# A nanobody against the acidic, helical face of an acyl carrier protein

A surface that mixes carboxylates with exposed aliphatic side chains poses a double problem for a binder. Its nonpolar groups reward close packing, while its charged groups are costly to strip of water unless they receive a polar partner. The target here, an acyl carrier protein from Streptomyces, presents such a surface to a nanobody (VHH). All structures and binding effects below are model predictions, and experiments might show something different.

Target sequence: MTTVLDRVTQILVSHLGVDEGQVTPDTGFKELGMDSLDLVEIIIRFEEEFASEADSGDEFEITDDQARKITTVDDAVTYLKSRGIQDR

Starting nanobody: QVQLVESGGGSVQAGGSLRLSCAASGVGNRLDAMGWFRQAPGKQREFVAAIIWSPGTTYYADSVKGRFTITRDNAKNTMYLQMDSLKPEDTAVYYCNALLPVGDLDVTRYWGQGTQVTVSS

Computed backbone of the complex, before any changes:
Amino acid sequence: MTTVLDRVTQILVSHLGVDEGQVTPDTGFKELGMDSLDLVEIIIRFEEEFASEADSGDEFEITDDQARKITTVDDAVTYLKSRGIQDR
Amino acid sequence: QVQLVESGGGSVQAGGSLRLSCAASGVGNRLDAMGWFRQAPGKQREFVAAIIWSPGTTYYADSVKGRFTITRDNAKNTMYLQMDSLKPEDTAVYYCNALLPVGDLDVTRYWGQGTQVTVSS
């Protein structure tokens, strides 16, 4: 079973080069050393990874407003689950 | 003012090729990423490809890997999508977009008007 948290964690570990132990649900993206370019790339990586699993609707993209509300790892997981992406 | 202008759409038979262009203006040195989404009639807009402007890292949807290639011309702030081995399922309006980070962990996304790609059997 691979959880949404696991998948988000692996994206962060892969992109930022951080240790898995540094990534917890309460961890802030600033605390991981992300800059604005990292944020842009992580947004694109999430869109690539998760879009096909999202609830039906007009579109799946991470909007500017949503990105501003996502400050911790758990915020990202919660948002993805709110779009219908599930642990499996 | 940031503007994105797509071109290169058209009609082609299955197995053919097309090359899309998207020129960004008004971005200065702030252009961090560009990408393509597409939307077929009655379907959700879906991710196709993206490129991080520096160092040029590329991402592709599974459905287009090995057939589509995204590239850039830094001097012209222009992104290209080479589409080879086209299939009828690639028929859609293709939208260029650009992401520009603004401030601390904040981004702004701009969209083009779309260009139609039609692939017939």

Residues are numbered sequentially along each chain, without an antibody numbering scheme. In the starting model, the nanobody's CDRs lie along a target helix bearing L37, V40, E41 and I44, and its framework reaches the acidic loop around target D58, E59 and E61. Every mutation is in the binder, and each mutant is built on, and compared with, the best design so far.

## The L37 patch and the edges of the site

D32L, in CDR1, is predicted to improve binding. The original aspartate rests against target L37, placing a charge beside a hydrocarbon side chain. Leucine keeps that contact and extends it to S36 and V40, which plausibly makes a better match for this nonpolar patch. Elsewhere, binder T108 gains a hydrogen bond to target D64, and binder R109 loses its salt bridge to target E61. D32L is carried forward.

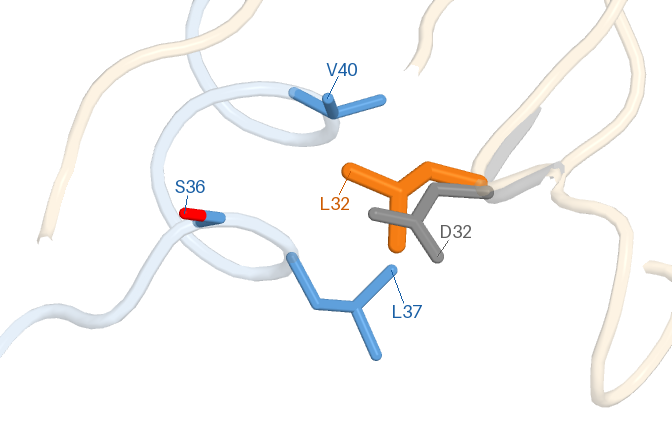
D32L beside target S36, L37 and V40, with the old side chain in gray, the new one in orange and target residues in blue. In every panel, a dashed line is a polar contact in that particular model; only those that persist from model to model count as bonds in the text.

With T108S, in CDR3, the binder is expected to hold the target about as tightly as before. Serine preserves the hydrogen bond to target D64 but gives up threonine's packing against it, suggesting that the methyl group adds little. Binder Y59 also picks up a hydrogen bond to target E41, without net benefit. The mutation is not kept.

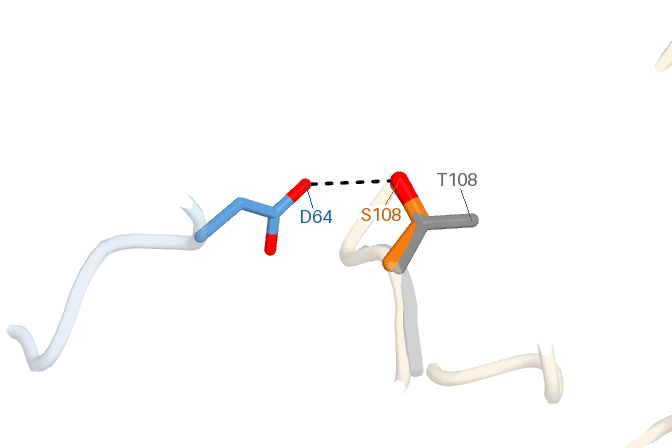
T108S with target D64.

The computed effect of S54T, in CDR2, is essentially neutral. Serine and threonine both only graze target L37, so the extra methyl group has little to act on. S54 stays.

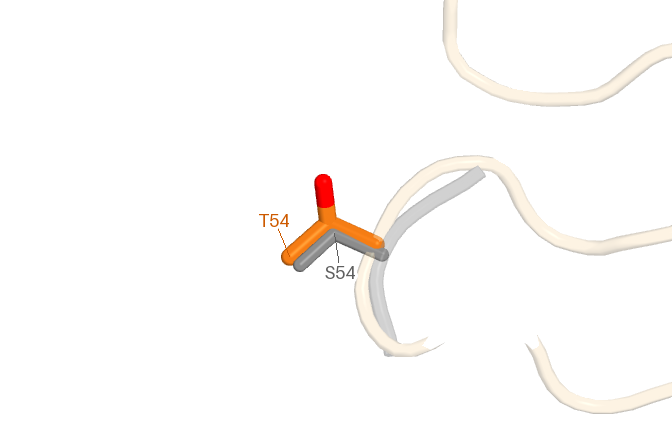
S54T, with no target residue near enough to be drawn.

## The acidic flank and the tip of CDR3

Y59W, in CDR2, reduces predicted binding. The tyrosine lies against target I44, R45 and E48, where a ring with a polar tip suits the mixed surface. The tryptophan mutant has no reliable docked model, so its contacts are unknown, although the larger ring may fit this spot poorly. Y59 is retained.

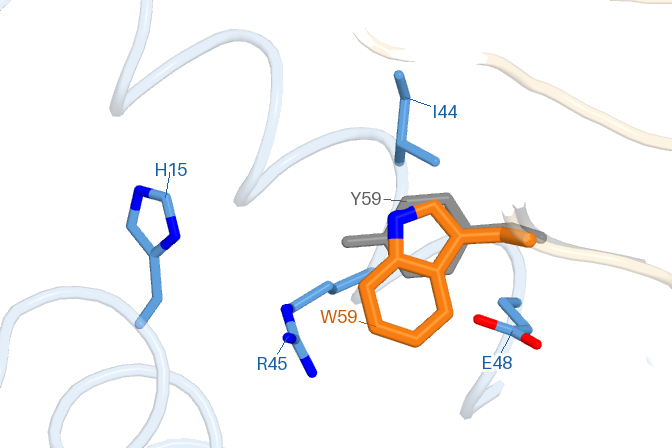
Y59W among target H15, I44, R45 and E48.

T108K and R109N together are predicted to impair binding. Binder T108 hydrogen-bonds to target D64, while R109 forms a salt bridge with E47 and bonds to D64 through its backbone. Asparagine cannot supply that salt bridge, and a lysine next door evidently does not rescue the pair. The model cannot place this mutant with confidence, and the two effects cannot be separated. Neither mutation is kept.

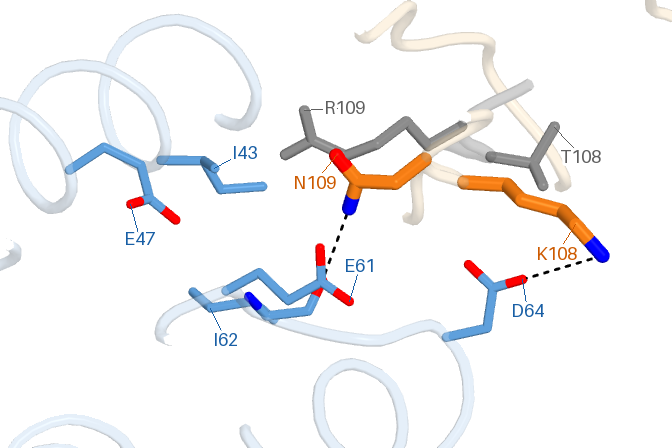
R109N and T108K near target E47, E61, I62 and D64.

With Y59T and P101N, the binder is expected to bind less tightly. Threonine is probably too short to cover target I44, R45 and E48 as tyrosine does. Binder P101 hardly reaches target S36, but proline may help shape CDR3. The pose becomes uncertain, either mutation could be responsible, and both are dropped.

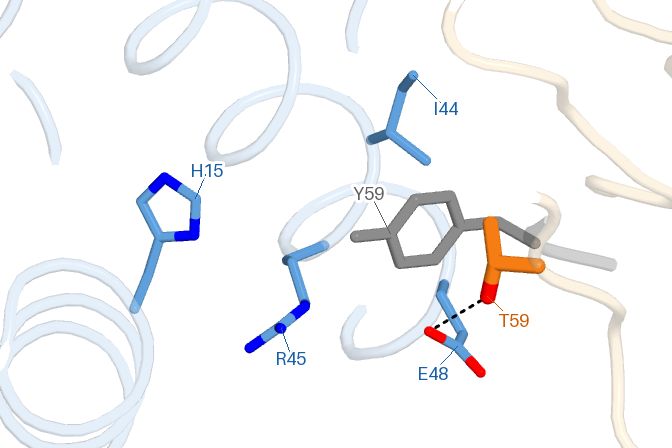
Y59T among target H15, I44, R45 and E48.

For G103H, in CDR3, the modelled effect is unfavorable. Glycine makes only glancing contact with target S36, and the mutant yields no dependable pose, so the contacts do not explain the result. The loop may need a backbone conformation that glycine adopts more easily. G103 stays.

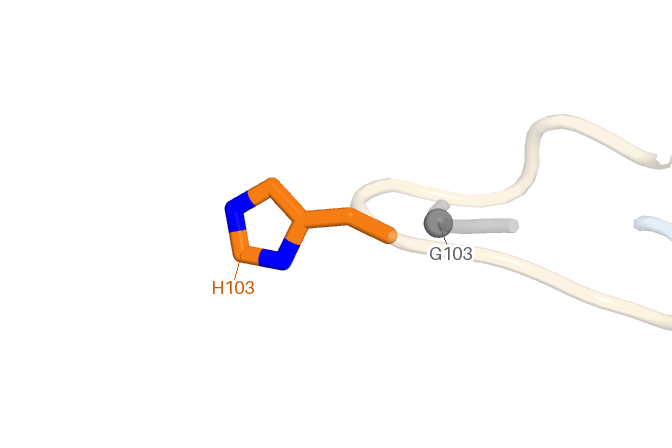
G103H laid onto the earlier design's pose, with no target residue near enough to be drawn.

A33V combined with L105E sharply reduces predicted binding. Binder A33 sits just at the edge of target V40 and I44, whereas L105 nestles against K30, M34, D35 and L39 and bonds to S36 through its backbone. A glutamate here would bring negative charge beside D35 and into a partly nonpolar niche. That is a plausible cause, but the binding mode is unresolved and A33V may contribute. Both are discarded.

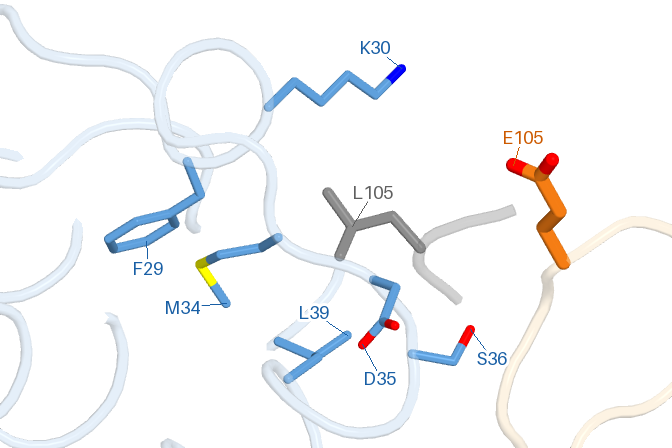
L105E laid onto the earlier design's pose, among target F29, K30, M34, D35, S36 and L39.

L105F with R109K is predicted to weaken binding. Both mutations preserve the general chemistry, and yet no trustworthy pose emerges. A rigid ring may not fit the niche that leucine occupies by target M34 and L39, and lysine may not reproduce arginine's reach and hydrogen-bonding geometry at E47. The pair does not show which matters more, and neither is kept.

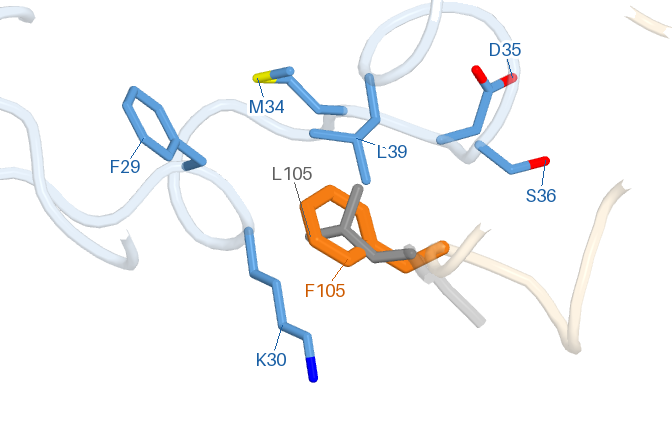
L105F among target F29, K30, M34, D35, S36 and L39.

## Around target L39, V40 and I44

With A33H and D106E, the binder is expected to bind about as tightly. Histidine packs against target V40 and I44, which alanine scarcely reaches, but binder L99 loses its own contact with I44, so one contact may simply replace another. Binder D106 only brushes target S36 and L39, and glutamate remains similarly peripheral. The mutations are not adopted.

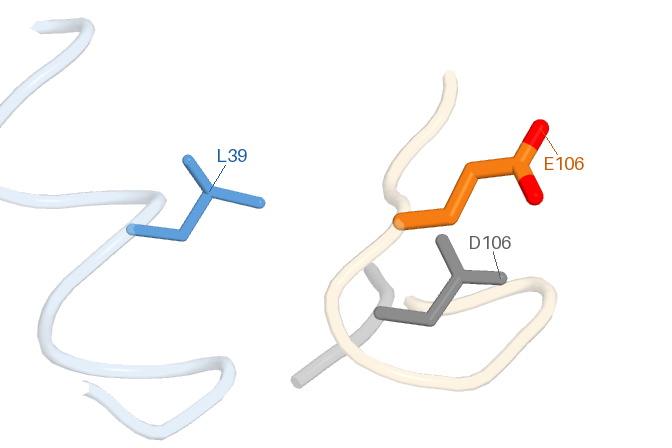
D106E near target L39.

The computed effect of D106Y is likewise about neutral. Tyrosine reaches target R68 and packs against it, and binder Y59 gains a hydrogen bond to E41, but binder L105 loses contact with L39. Position 106 seems to tolerate quite different side chains without profiting from them. D106 stays.

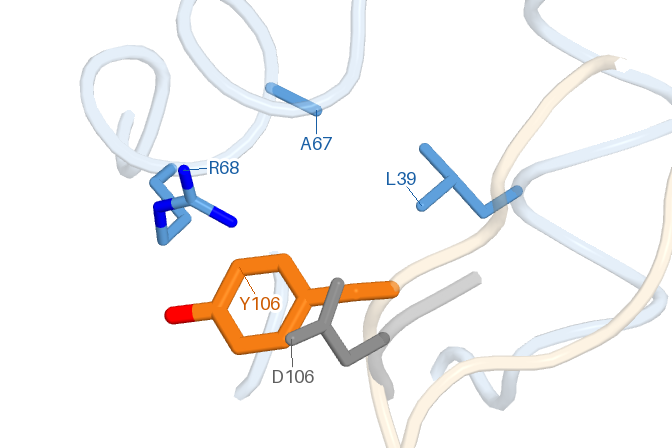
D106Y with target L39, A67 and R68.

L32Y together with Y59F lowers predicted binding, and the complex is no longer modelled with confidence. The first mutation puts a bulkier, more polar side chain where leucine fits against target S36, L37 and V40. The second keeps the ring that lies on I44, R45 and E48 but removes the hydroxyl that bonds to E41 in some models. Either could account for the loss, and both are dropped.

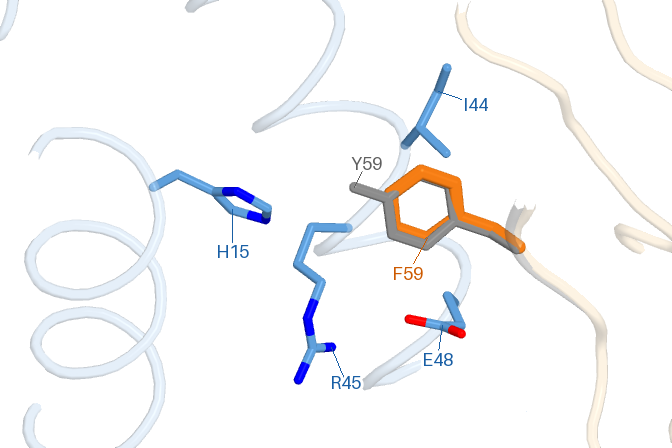
Y59F laid onto the earlier design's pose, among target H15, I44, R45 and E48.

## CDR3 between target I43 and D64

L99F is predicted to improve binding. Leucine packs on target V40 and I44, and phenylalanine keeps both while also reaching I43. Fuller coverage of this aliphatic surface is the likely benefit, and it comes despite the loss of the hydrogen bond from binder T108 to target D64. L99F joins D32L in the best design so far.

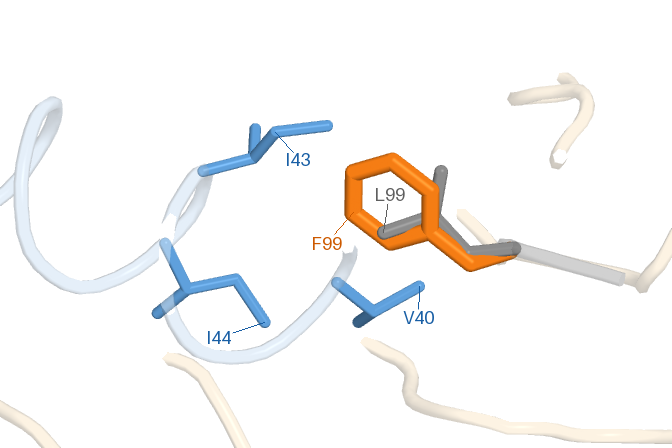
L99F against target V40, I43 and I44.

With V107F and T108N, the binder is expected to bind much more tightly. Valine contacts target S36, L39 and V40. Phenylalanine leaves S36 but spans L39, V40, I43, D64 and A67, and its backbone hydrogen-bonds to R68. Asparagine also bonds to R68, which threonine by now only skirts. Elsewhere, binder F37 gains contact with target E61 and Y59 bonds to E41, while binder F99 loses I43 and F47 loses I44. The new ring appears to fill the space between two target helices, although the gain belongs to the pair. Both mutations are carried forward.

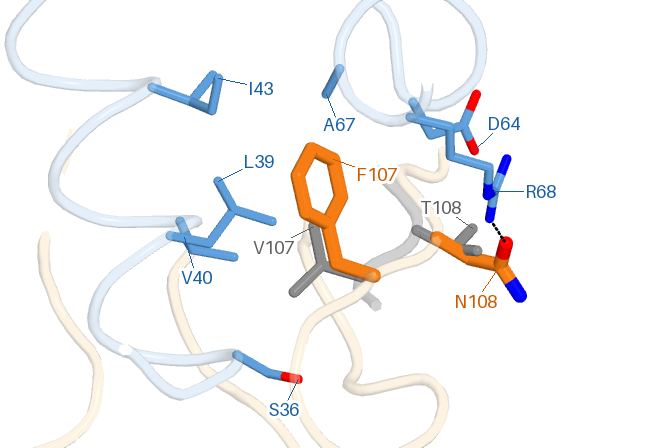
V107F and T108N with target L39, V40, I43, D64, A67 and R68.

The modelled effect of R109Y is strongly unfavorable. Arginine forms a salt bridge with target E47, donates a hydrogen bond to the backbone of I62, and bonds to D64 through its own backbone. Tyrosine lacks both the charge and the guanidinium donors, which probably explains why this mutant finds no well-defined pose. R109 is retained.

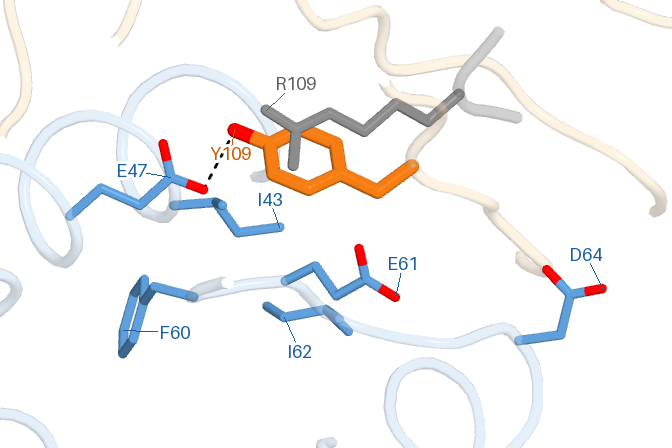
R109Y near target E47, F60, E61, I62 and D64.

A50V with F107L greatly reduces predicted binding. At binder position 50, valine packs on target I44 just as alanine does. At 107, leucine keeps L39 and V40 but loses I43, D64, A67 and the backbone bond to R68. Binder L32 also loses L37, and Y59 loses its bond to E41. New salt bridges, from binder D104 to target K30 and from R109 to E61, do not compensate. The smaller side chain at 107 is the likelier cause, though A50V is not tested alone. Neither is kept.

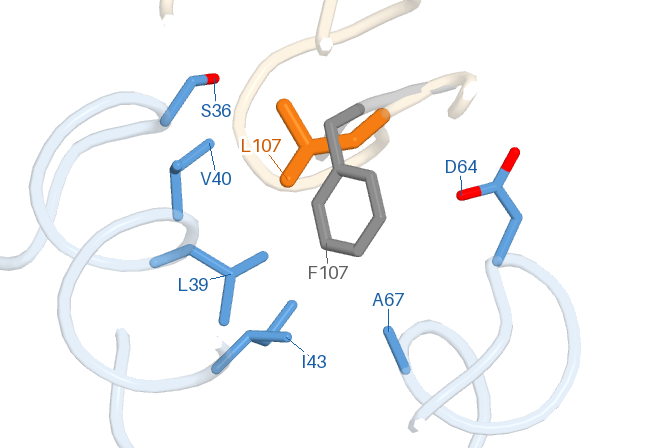
F107L among target S36, L39, V40, I43, D64 and A67.

## What this target favors in a binder

The best design overall carries D32L, L99F, V107F and T108N. Its interface is modelled with confidence, and its predicted binding is far better than that of the starting nanobody.

Final sequence: QVQLVESGGGSVQAGGSLRLSCAASGVGNRLLAMGWFRQAPGKQREFVAAIIWSPGTTYYADSVKGRFTITRDNAKNTMYLQMDSLKPEDTAVYYCNAFLPVGDLDFNRYWGQGTQVTVSS

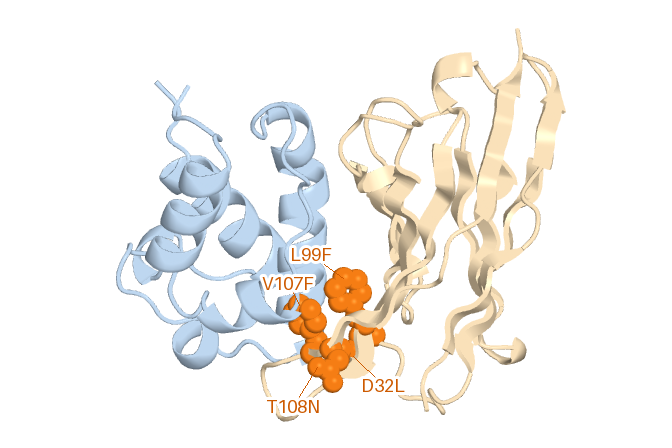
The whole final complex, with the target in pale blue, the binder in pale orange and side chains that differ from the start as orange spheres.

The predictions favor nonpolar coverage of the target's exposed helix: leucine at binder position 32 against L37 and V40, phenylalanine at 99 over V40 and I44, and phenylalanine at 107 reaching from L39 and I43 to A67. Leucine at 105 suits the niche by target M34, although its replacements are tested only alongside other mutations.

Around this core, the models favor arginine at 109 for target E47 and the I62 backbone, and tyrosine at 59 for E41, I44, R45 and E48. A small, neutral hydrogen-bonding residue suits 108, and glycine suits 103. Positions 54 and 106 tolerate the changes tried but offer no predicted gain.

The predictions argue against a carboxylate on the L37 patch, against replacing R109 or Y59 and, less directly, against shrinking F107 or altering L105. Even on this acidic target, extra salt bridges do not appear to make up for lost packing.